# Reading a nanobody interface through its substitutions

The surface this nanobody covers on its target, a divalent cation tolerance protein from Actinomycetes, is built from helices, strands and loops. It offers aromatic rings, acidic side chains and exposed backbone.

Target sequence: MDTEVVEVVVTGPDAGWLAGYTRTLVEERLAACGHQLTAIRSVYRWEGAVHDDPEARVALHTRRSLVPALVARTRELHPYDVPCVLAVPVVGGDPDYLRWVLTETREPETREPETREPETGDP

Starting nanobody: QLQLVESGGGLVQAGGSLRLSCTASGSTSLVGWFRQGPGKEREFVAYISKKGDVTAYADSVKGRFTISRDNAKNTLYLQMNSLKSEDTAVYYCAANAKGRPLGLVWGKGTRVTVSS

Folding the sequences together gives this model.
Amino acid sequence: MDTEVVEVVVTGPDAGWLAGYTRTLVEERLAACGHQLTAIRSVYRWEGAVHDDPEARVALHTRRSLVPALVARTRELHPYDVPCVLAVPVVGGDPDYLRWVLTETREPETREPETREPETGDP
Amino acid sequence: QLQLVESGGGLVQAGGSLRLSCTASGSTSLVGWFRQGPGKEREFVAYISKKGDVTAYADSVKGRFTISRDNAKNTLYLQMNSLKSEDTAVYYCAANAKGRPLGLVWGKGTRVTVSS
Repeated sequence: MDTEVVEVVVTGPDAGWLAGYTRTLVEERLAACGHQLTAIRSVYRWEGAVHDDPEARVALHTRRSLVPALVARTRELHPYDVPCVLAVPVVGGDPDYLRWVLTETREPETREPETREPETGDP
Repeated sequence: QLQLVESGGGLVQAGGSLRLSCTASGSTSLVGWFRQGPGKEREFVAYISKKGDVTAYADSVKGRFTISRDNAKNTLYLQMNSLKSEDTAVYYCAANAKGRPLGLVWGKGTRVTVSS
């Protein structure tokens, strides 16, 4: 099984917008951090044509259990109707870094009455 | 056949105010405002979410500019206060076509000149 950490890739139309988006997710604890690349070129097909647009890309680190919430929040914030938001499993890494990611993101809600901590199992 | 029409640009003295508007036709989601100064690349100014409840601003305009939208009129606004000479640019409204995964559509722009 991979770690509980995922890398979530998001692209957007502008580096400035994307920086603010990343700040919002970190403040809301939906992501622990984001590593933004400078300008990228997005080549894609739409309505029978090939387009080539400058964009920006961020790699977010968060917990797997938050991916649905992160996707939903991105749909609220993102300028595109169909945003690029993709989760990629993290198979391993520095254990202190991985622990930090989990510490700085929202924990999953308990489905049953609270019990002795921590309960492990399928998320 | 997405068309965006900006208006409200003009000449203003430093410290002054202007209000830009953009009306869209066709099936679109109005996104925000960008600008292009003389000899510069187009840069982000302000964004507003589809519902209008979340905004984001470039650091250079925070506290001075306010974006808003009126979804009933399919219109986007930019209130620009405390204008500086550095704000001189052509201001473009941007939208994303419904269902399109990437790319922005731009209006023709409205020119703002801030004199000192």

Nothing here is measured at the bench: every structure and every change in binding is computed. Residues are numbered sequentially along each chain, not by an antibody scheme. Substitutions are always in the binder, and each mutant is built on and compared with the current lead, the best design so far.

## The helix edge and the aromatic strand

Problem: Does the Tyr47Lys mutant retain less predicted affinity than the starting design?

Solution: Yes, it is predicted to retain less. Tyr47 rests against target Trp17 and Pro79 and hydrogen-bonds to the Leu77 backbone. Lysine bonds to the target backbone at Glu76 and Leu77 but loses that packing, and neighboring contacts shift. Backbone bonds alone may not repay the cost of confining a flexible, charged chain.

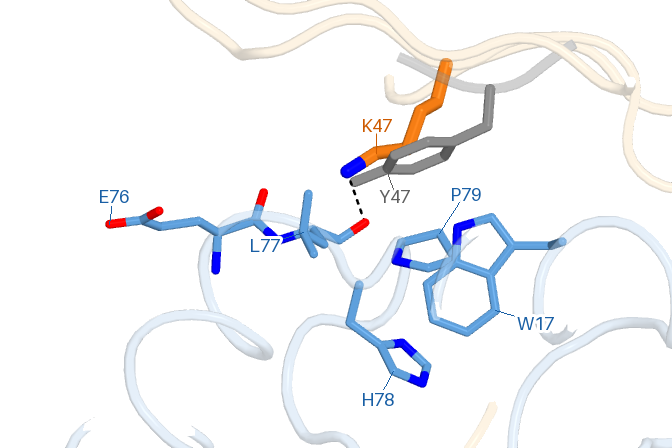
Tyr47Lys, with the old side chain gray, the new one orange, and target Trp17, Glu76, Leu77 and Pro79 blue. In every panel, a dashed line is a polar contact in that particular model; only those that persist from model to model count as bonds in the text.

Problem: Explain how Arg100Leu changes modelled binding.

Solution: It erodes predicted binding severely. Arg100 hydrogen-bonds to target Tyr44 and lies against Trp46. Leucine's side chain cannot make that bond, a plausible cause, although the mutant has no reliable placement to inspect.

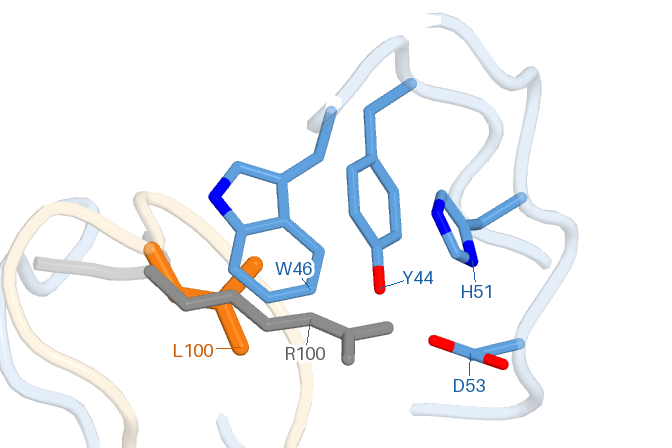
Arg100Leu beside target Tyr44, Trp46, His51 and Asp53.

Problem: Would Arg100Tyr be a gain or a loss for predicted binding?

Solution: A large predicted loss. Tyrosine could in principle both pack and hydrogen-bond, yet no trustworthy complex emerges. Perhaps arginine's reach or positive charge matters beside the target's rings.

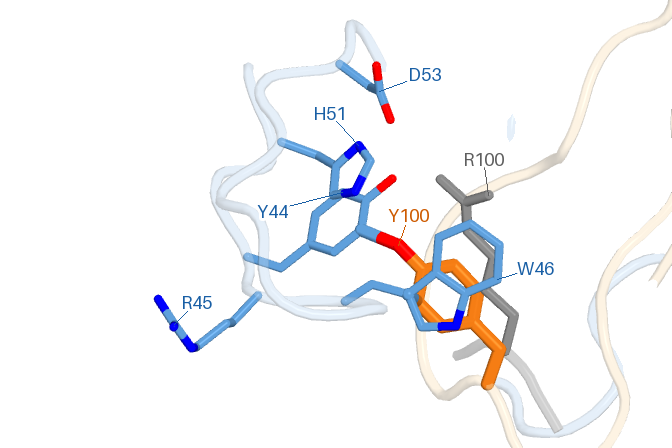
Arg100Tyr near target Tyr44, Trp46, His51 and Asp53.

Problem: Is Pro101Tyr expected to strengthen the binder's hold?

Solution: No, modelled binding gets far weaker. Pro101 nestles against target Trp46 and Val82, while the mutant's position is uncertain. Proline is compact and restricts the backbone, so a bulky replacement may spoil both fit and loop shape.

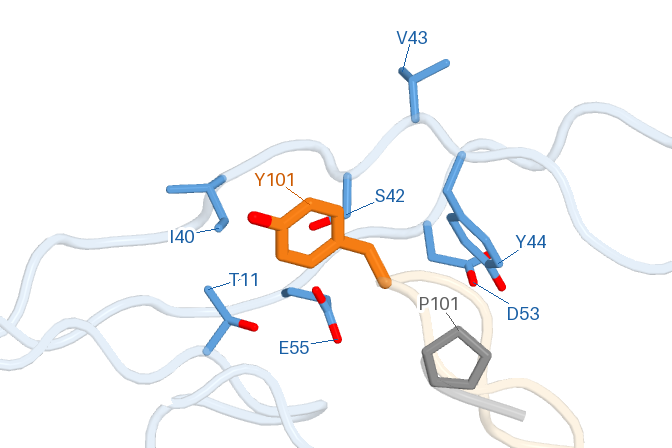
Pro101Tyr laid onto the earlier design's pose, near target Ser42, Tyr44, Asp53 and Glu55.

## The binder's long loop

Problem: Is computed binding gained or reduced with Asn96Gln?

Solution: Neither; the prediction is about the same, and the current lead stays. Asn96 touches target Tyr80 and hydrogen-bonds to the Asp81 backbone. The longer glutamine touches both without that bond, while binder Tyr47 switches backbone partners. The bond from position 96 therefore looks dispensable.

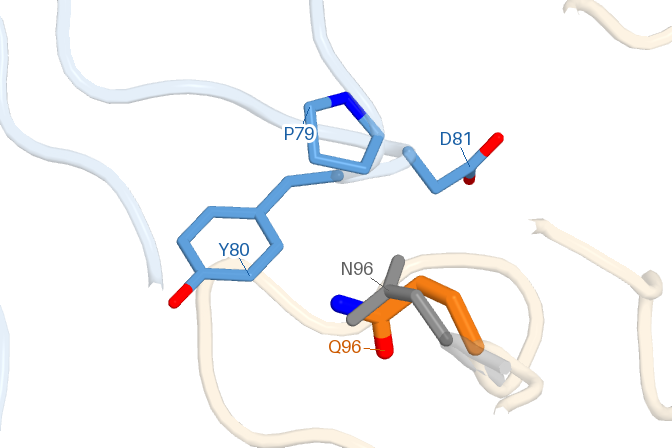
Asn96Gln beside target Pro79, Tyr80 and Asp81.

Problem: Which direction does predicted binding move with Arg100Thr?

Solution: Steeply downward in the model, with no dependable bound arrangement. Threonine is polar, but probably too short to reproduce arginine's contacts with target Tyr44 and Trp46.

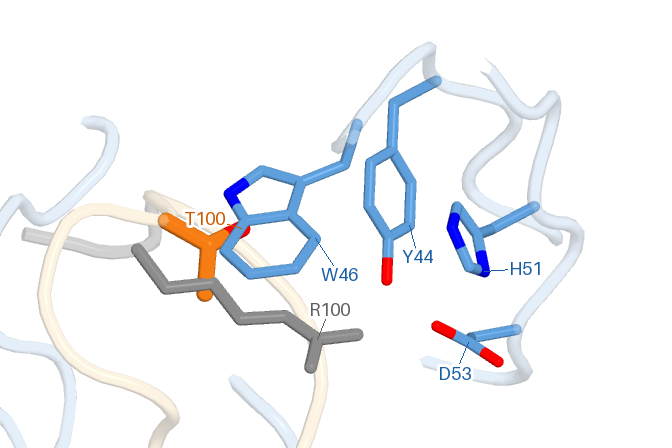
Arg100Thr with target Tyr44, Trp46, His51 and Asp53.

Problem: Does Pro101Gln retain less computed affinity than the current lead?

Solution: Yes, far less is predicted. The mutant cannot be placed with confidence, so its contacts are unknown. A flexible, polar glutamine seems a poor substitute for proline's small ring against target Trp46 and Val82.

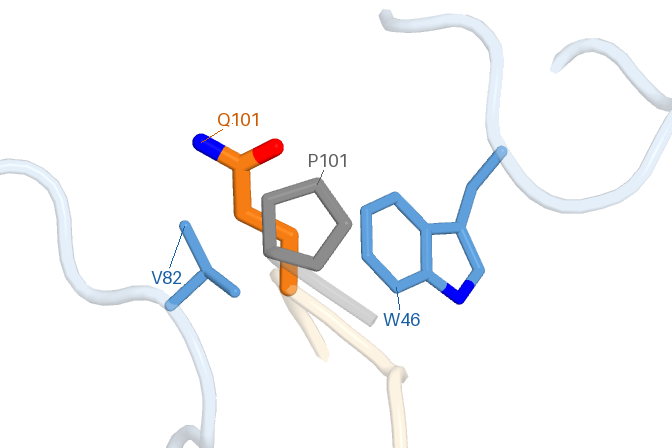
Pro101Gln beside target Trp46 and Val82.

Problem: Briefly, how does Pro101Lys change modelled binding?

Solution: It erodes predicted binding. Lysine gives up proline's packing on target Trp46 and Val82 and only grazes Tyr44. Binder Arg100 also loses its hydrogen bond to target Tyr44, suggesting that proline helps position its neighbor.

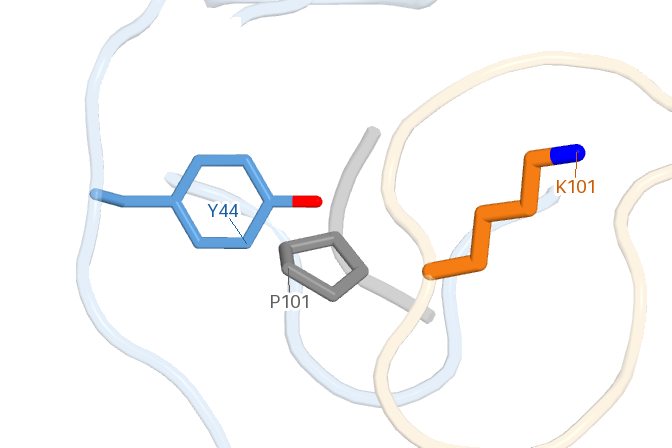
Pro101Lys near target Tyr44, with the old binder laid onto the new pose.

Problem: Would Asn96Ser be a gain or a loss for computed binding?

Solution: A predicted gain, and this mutant becomes the current lead. Like glutamine, serine contacts target Tyr80 and Asp81 without asparagine's hydrogen bond. Here, however, binder Arg100 and Leu102 form backbone-to-backbone bonds with target Val82, as Leu102 releases its bond to target Tyr44. The smaller side chain may let the loop settle into this pairing.

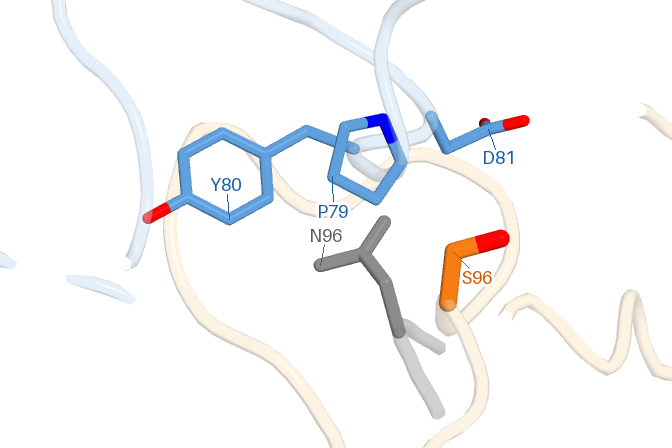
Asn96Ser beside target Pro79, Tyr80 and Asp81.

Problem: With Ser96 in place, does Pro101Tyr strengthen the predicted hold?

Solution: No, computed binding again gets far weaker, and no credible pose is found. Serine evidently does not make tyrosine an acceptable replacement for the proline against target Trp46 and Val82.

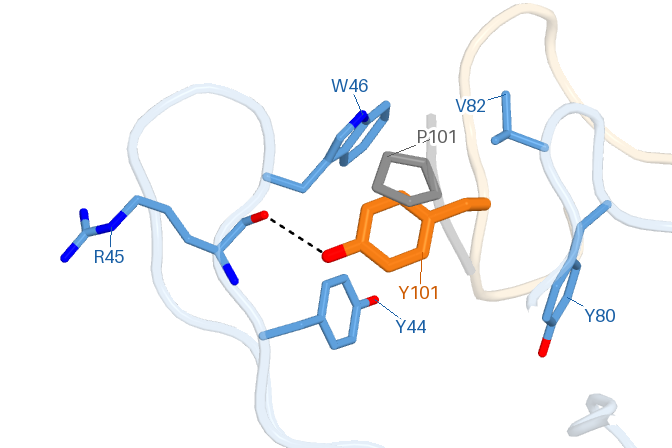
Pro101Tyr among target Tyr44, Trp46, Tyr80 and Val82.

## Around target Trp17

Problem: Is modelled binding gained or reduced with Tyr47Asn?

Solution: Gained, by prediction, so Asn47 joins Ser96 in the current lead. Before the substitution, Tyr47 lies against target Trp17, Leu77, His78 and Pro79 and bonds to the Glu76 and Leu77 backbone. Asparagine sheds the packing, keeps the Leu77 bond and adds one to Trp17. Well-placed polar contacts appear to be worth more here than a broad ring.

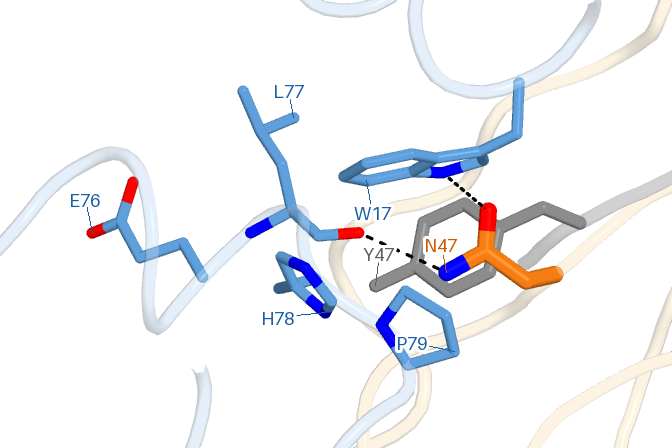
Tyr47Asn with target Trp17, Glu76, Leu77, His78 and Pro79.

Problem: Which way does computed binding move with Asn47Asp?

Solution: Downward, the model predicts. Aspartate keeps the hydrogen bond to target Trp17 but loses the one to the Leu77 backbone. An amide both donates and accepts hydrogen bonds, whereas a carboxylate only accepts, which likely separates these similarly shaped residues.

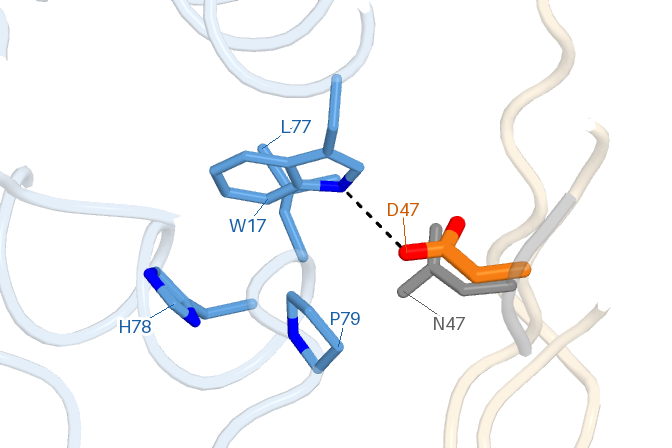
Asn47Asp beside target Trp17, Leu77, His78 and Pro79.

## Target Tyr44, Trp46 and the surrounding surface

Problem: With Asn47 and Ser96 present, does Arg100Leu retain less predicted affinity than the current lead?

Solution: Yes, it is computed to retain less. Leucine leans on target Tyr44 and Trp46, but arginine's hydrogen bond to Tyr44 is gone, as is the loop's backbone pairing with target Val82. Nonpolar contact alone seems insufficient at this position.

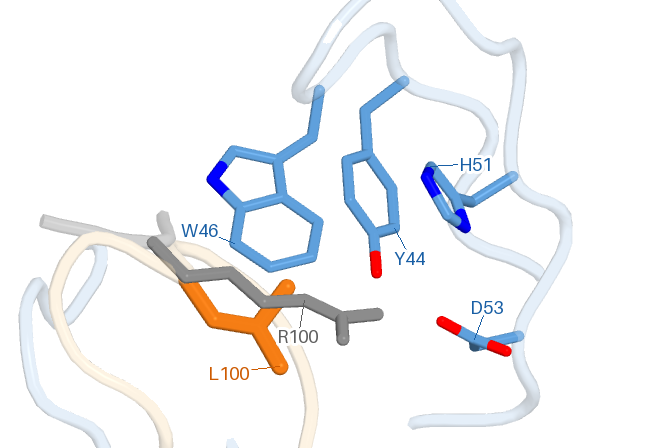
Arg100Leu among target Tyr44, Trp46, His51 and Asp53.

Problem: Explain briefly what Asn47Tyr + Leu102Pro does to modelled binding.

Solution: The pair erodes predicted binding. Tyrosine packs along target Leu77, His78 and Pro79 and bonds to the Glu76 backbone, but forfeits asparagine's bonds. Pro102 still touches target Tyr44 and Tyr80 and adds a bond to Tyr44, yet loses Cys84 and the backbone pairing with Val82, possibly because proline has no amide hydrogen. Either substitution could contribute.

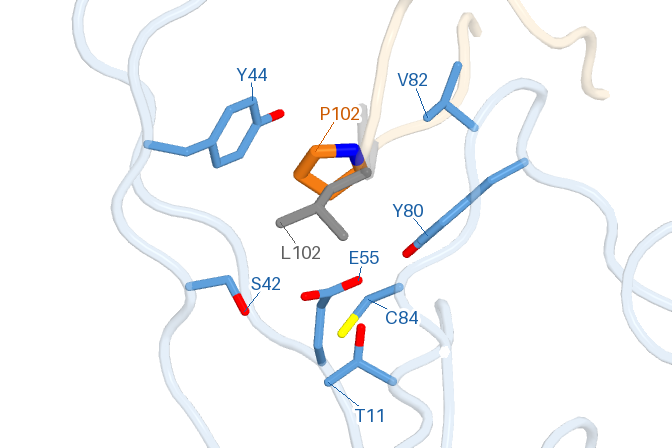
Leu102Pro near target Tyr44, Tyr80, Val82 and Cys84.

Problem: Would Ala97Leu + Leu102Gly be a gain or a loss in the model?

Solution: A predicted gain, and both substitutions enter the current lead. Ala97 only brushes target Asp81, whereas Leu97 sits against target Trp46. Gly102 gives up leucine's packing and its backbone bond to target Val82, keeping only faint contact. Elsewhere, the binder's Gly99 backbone bonds to target Trp46, and its Arg100 to target His51. Moving bulk along the loop may improve the fit around Trp46, but neither substitution can be credited alone.

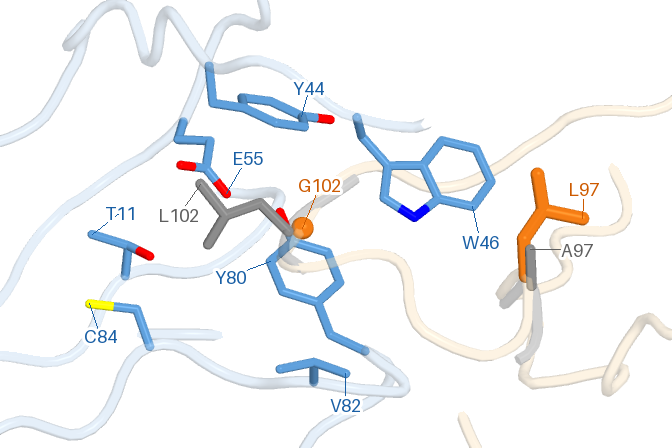
Ala97Leu + Leu102Gly with target Tyr44, Trp46, Tyr80 and Val82.

Problem: Is Arg100Lys + Leu104Ile expected to tighten the binder's grip?

Solution: No, predicted binding gets much weaker. Lysine keeps the contacts with target Tyr44 and Trp46, but loses arginine's salt bridge to Asp53, its contacts with His51 and its backbone bond to Val82. Leu104 spans target Pro13, Pro79 and Tyr80, while isoleucine reaches only Tyr80. Both conservative changes cost contacts, and their effects cannot be separated.

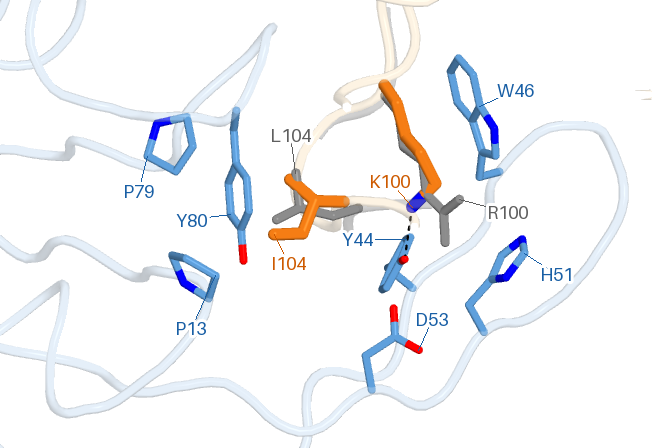
Arg100Lys + Leu104Ile with target Pro13, Tyr44, Trp46, His51, Asp53 and Tyr80.

Problem: Is computed binding gained or reduced with Gly99Tyr + Leu104Pro?

Solution: Greatly reduced, by prediction. In the current lead, the Gly99 backbone bonds to target Trp46 and Asp81, and Leu104 covers target Pro13, Pro79 and Tyr80. Removing glycine and introducing proline both restrict the backbone and may distort the loop, but the modelled complex is too uncertain to show a cause.

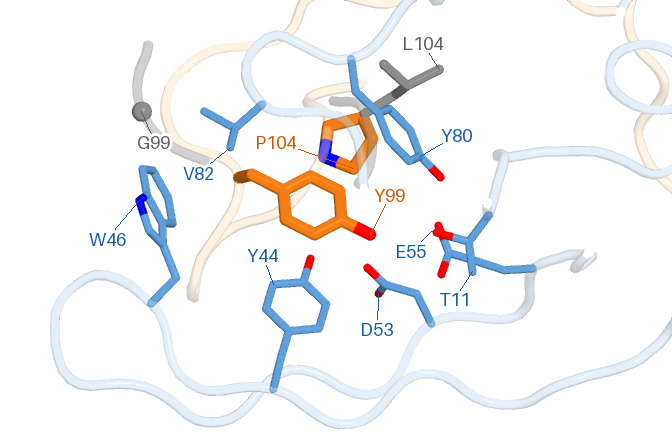
Gly99Tyr + Leu104Pro laid onto the earlier design's pose, near target Tyr44, Trp46, Tyr80 and Val82.

Problem: In which direction does Arg100Tyr + Pro101Ile move predicted binding?

Solution: Sharply downward in the model. Tyr100 preserves contacts with target Tyr44, Trp46 and the Val82 backbone, but not with His51 or Asp53. Ile101 touches only target Val82, where proline also meets Tyr44 and Trp46. The result agrees with the single substitutions at these positions, though each one's share is unknown.

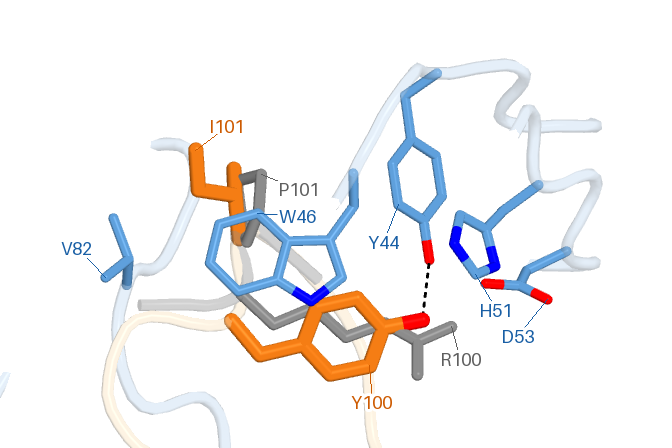
Arg100Tyr + Pro101Ile with target Tyr44, Trp46, His51, Asp53 and Val82.

## The whole interface

The best design carries Tyr47Asn + Asn96Ser + Ala97Leu + Leu102Gly. It is predicted to bind far better than the start, and its interface is modelled with confidence.

Final nanobody: QLQLVESGGGLVQAGGSLRLSCTASGSTSLVGWFRQGPGKEREFVANISKKGDVTAYADSVKGRFTISRDNAKNTLYLQMNSLKSEDTAVYYCAASLKGRPGGLVWGKGTRVTVSS

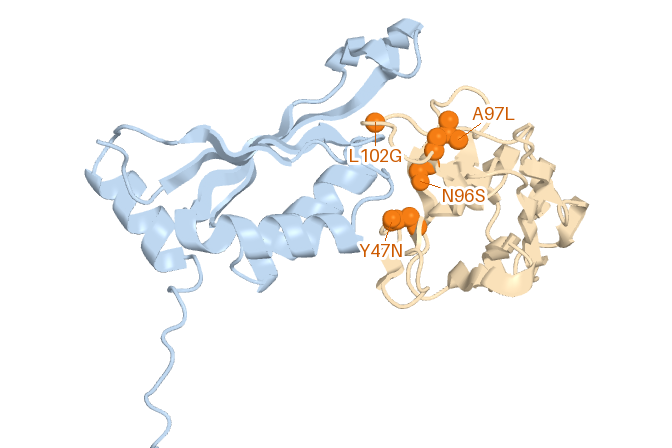
The final complex, with the target pale blue, the binder pale orange and the side chains that differ from the start as orange spheres.

The predictions favor a binder that keeps Arg100 and Pro101. Arginine engages target Tyr44, Trp46, His51 and Asp53 together, while proline fits against target Tyr44, Trp46 and Val82. Every replacement tried at either position lowers predicted binding.

Around that core, the model prefers a small serine at binder position 96 and the combination of Leu97 with Gly102. At position 47 it favors a short, neutral amide that bonds to both target Trp17 and the Leu77 backbone. Binder Val31, Phe34, Phe44 and Val54 supply further packing, and Lys50 forms a salt bridge with target Asp81, though none of these is varied.

The predictions argue against lysine or aspartate at position 47 and against trading away Arg100 or Pro101. They also favor keeping a flexible Gly99 and a nonpolar Leu104, although that evidence comes only from paired substitutions.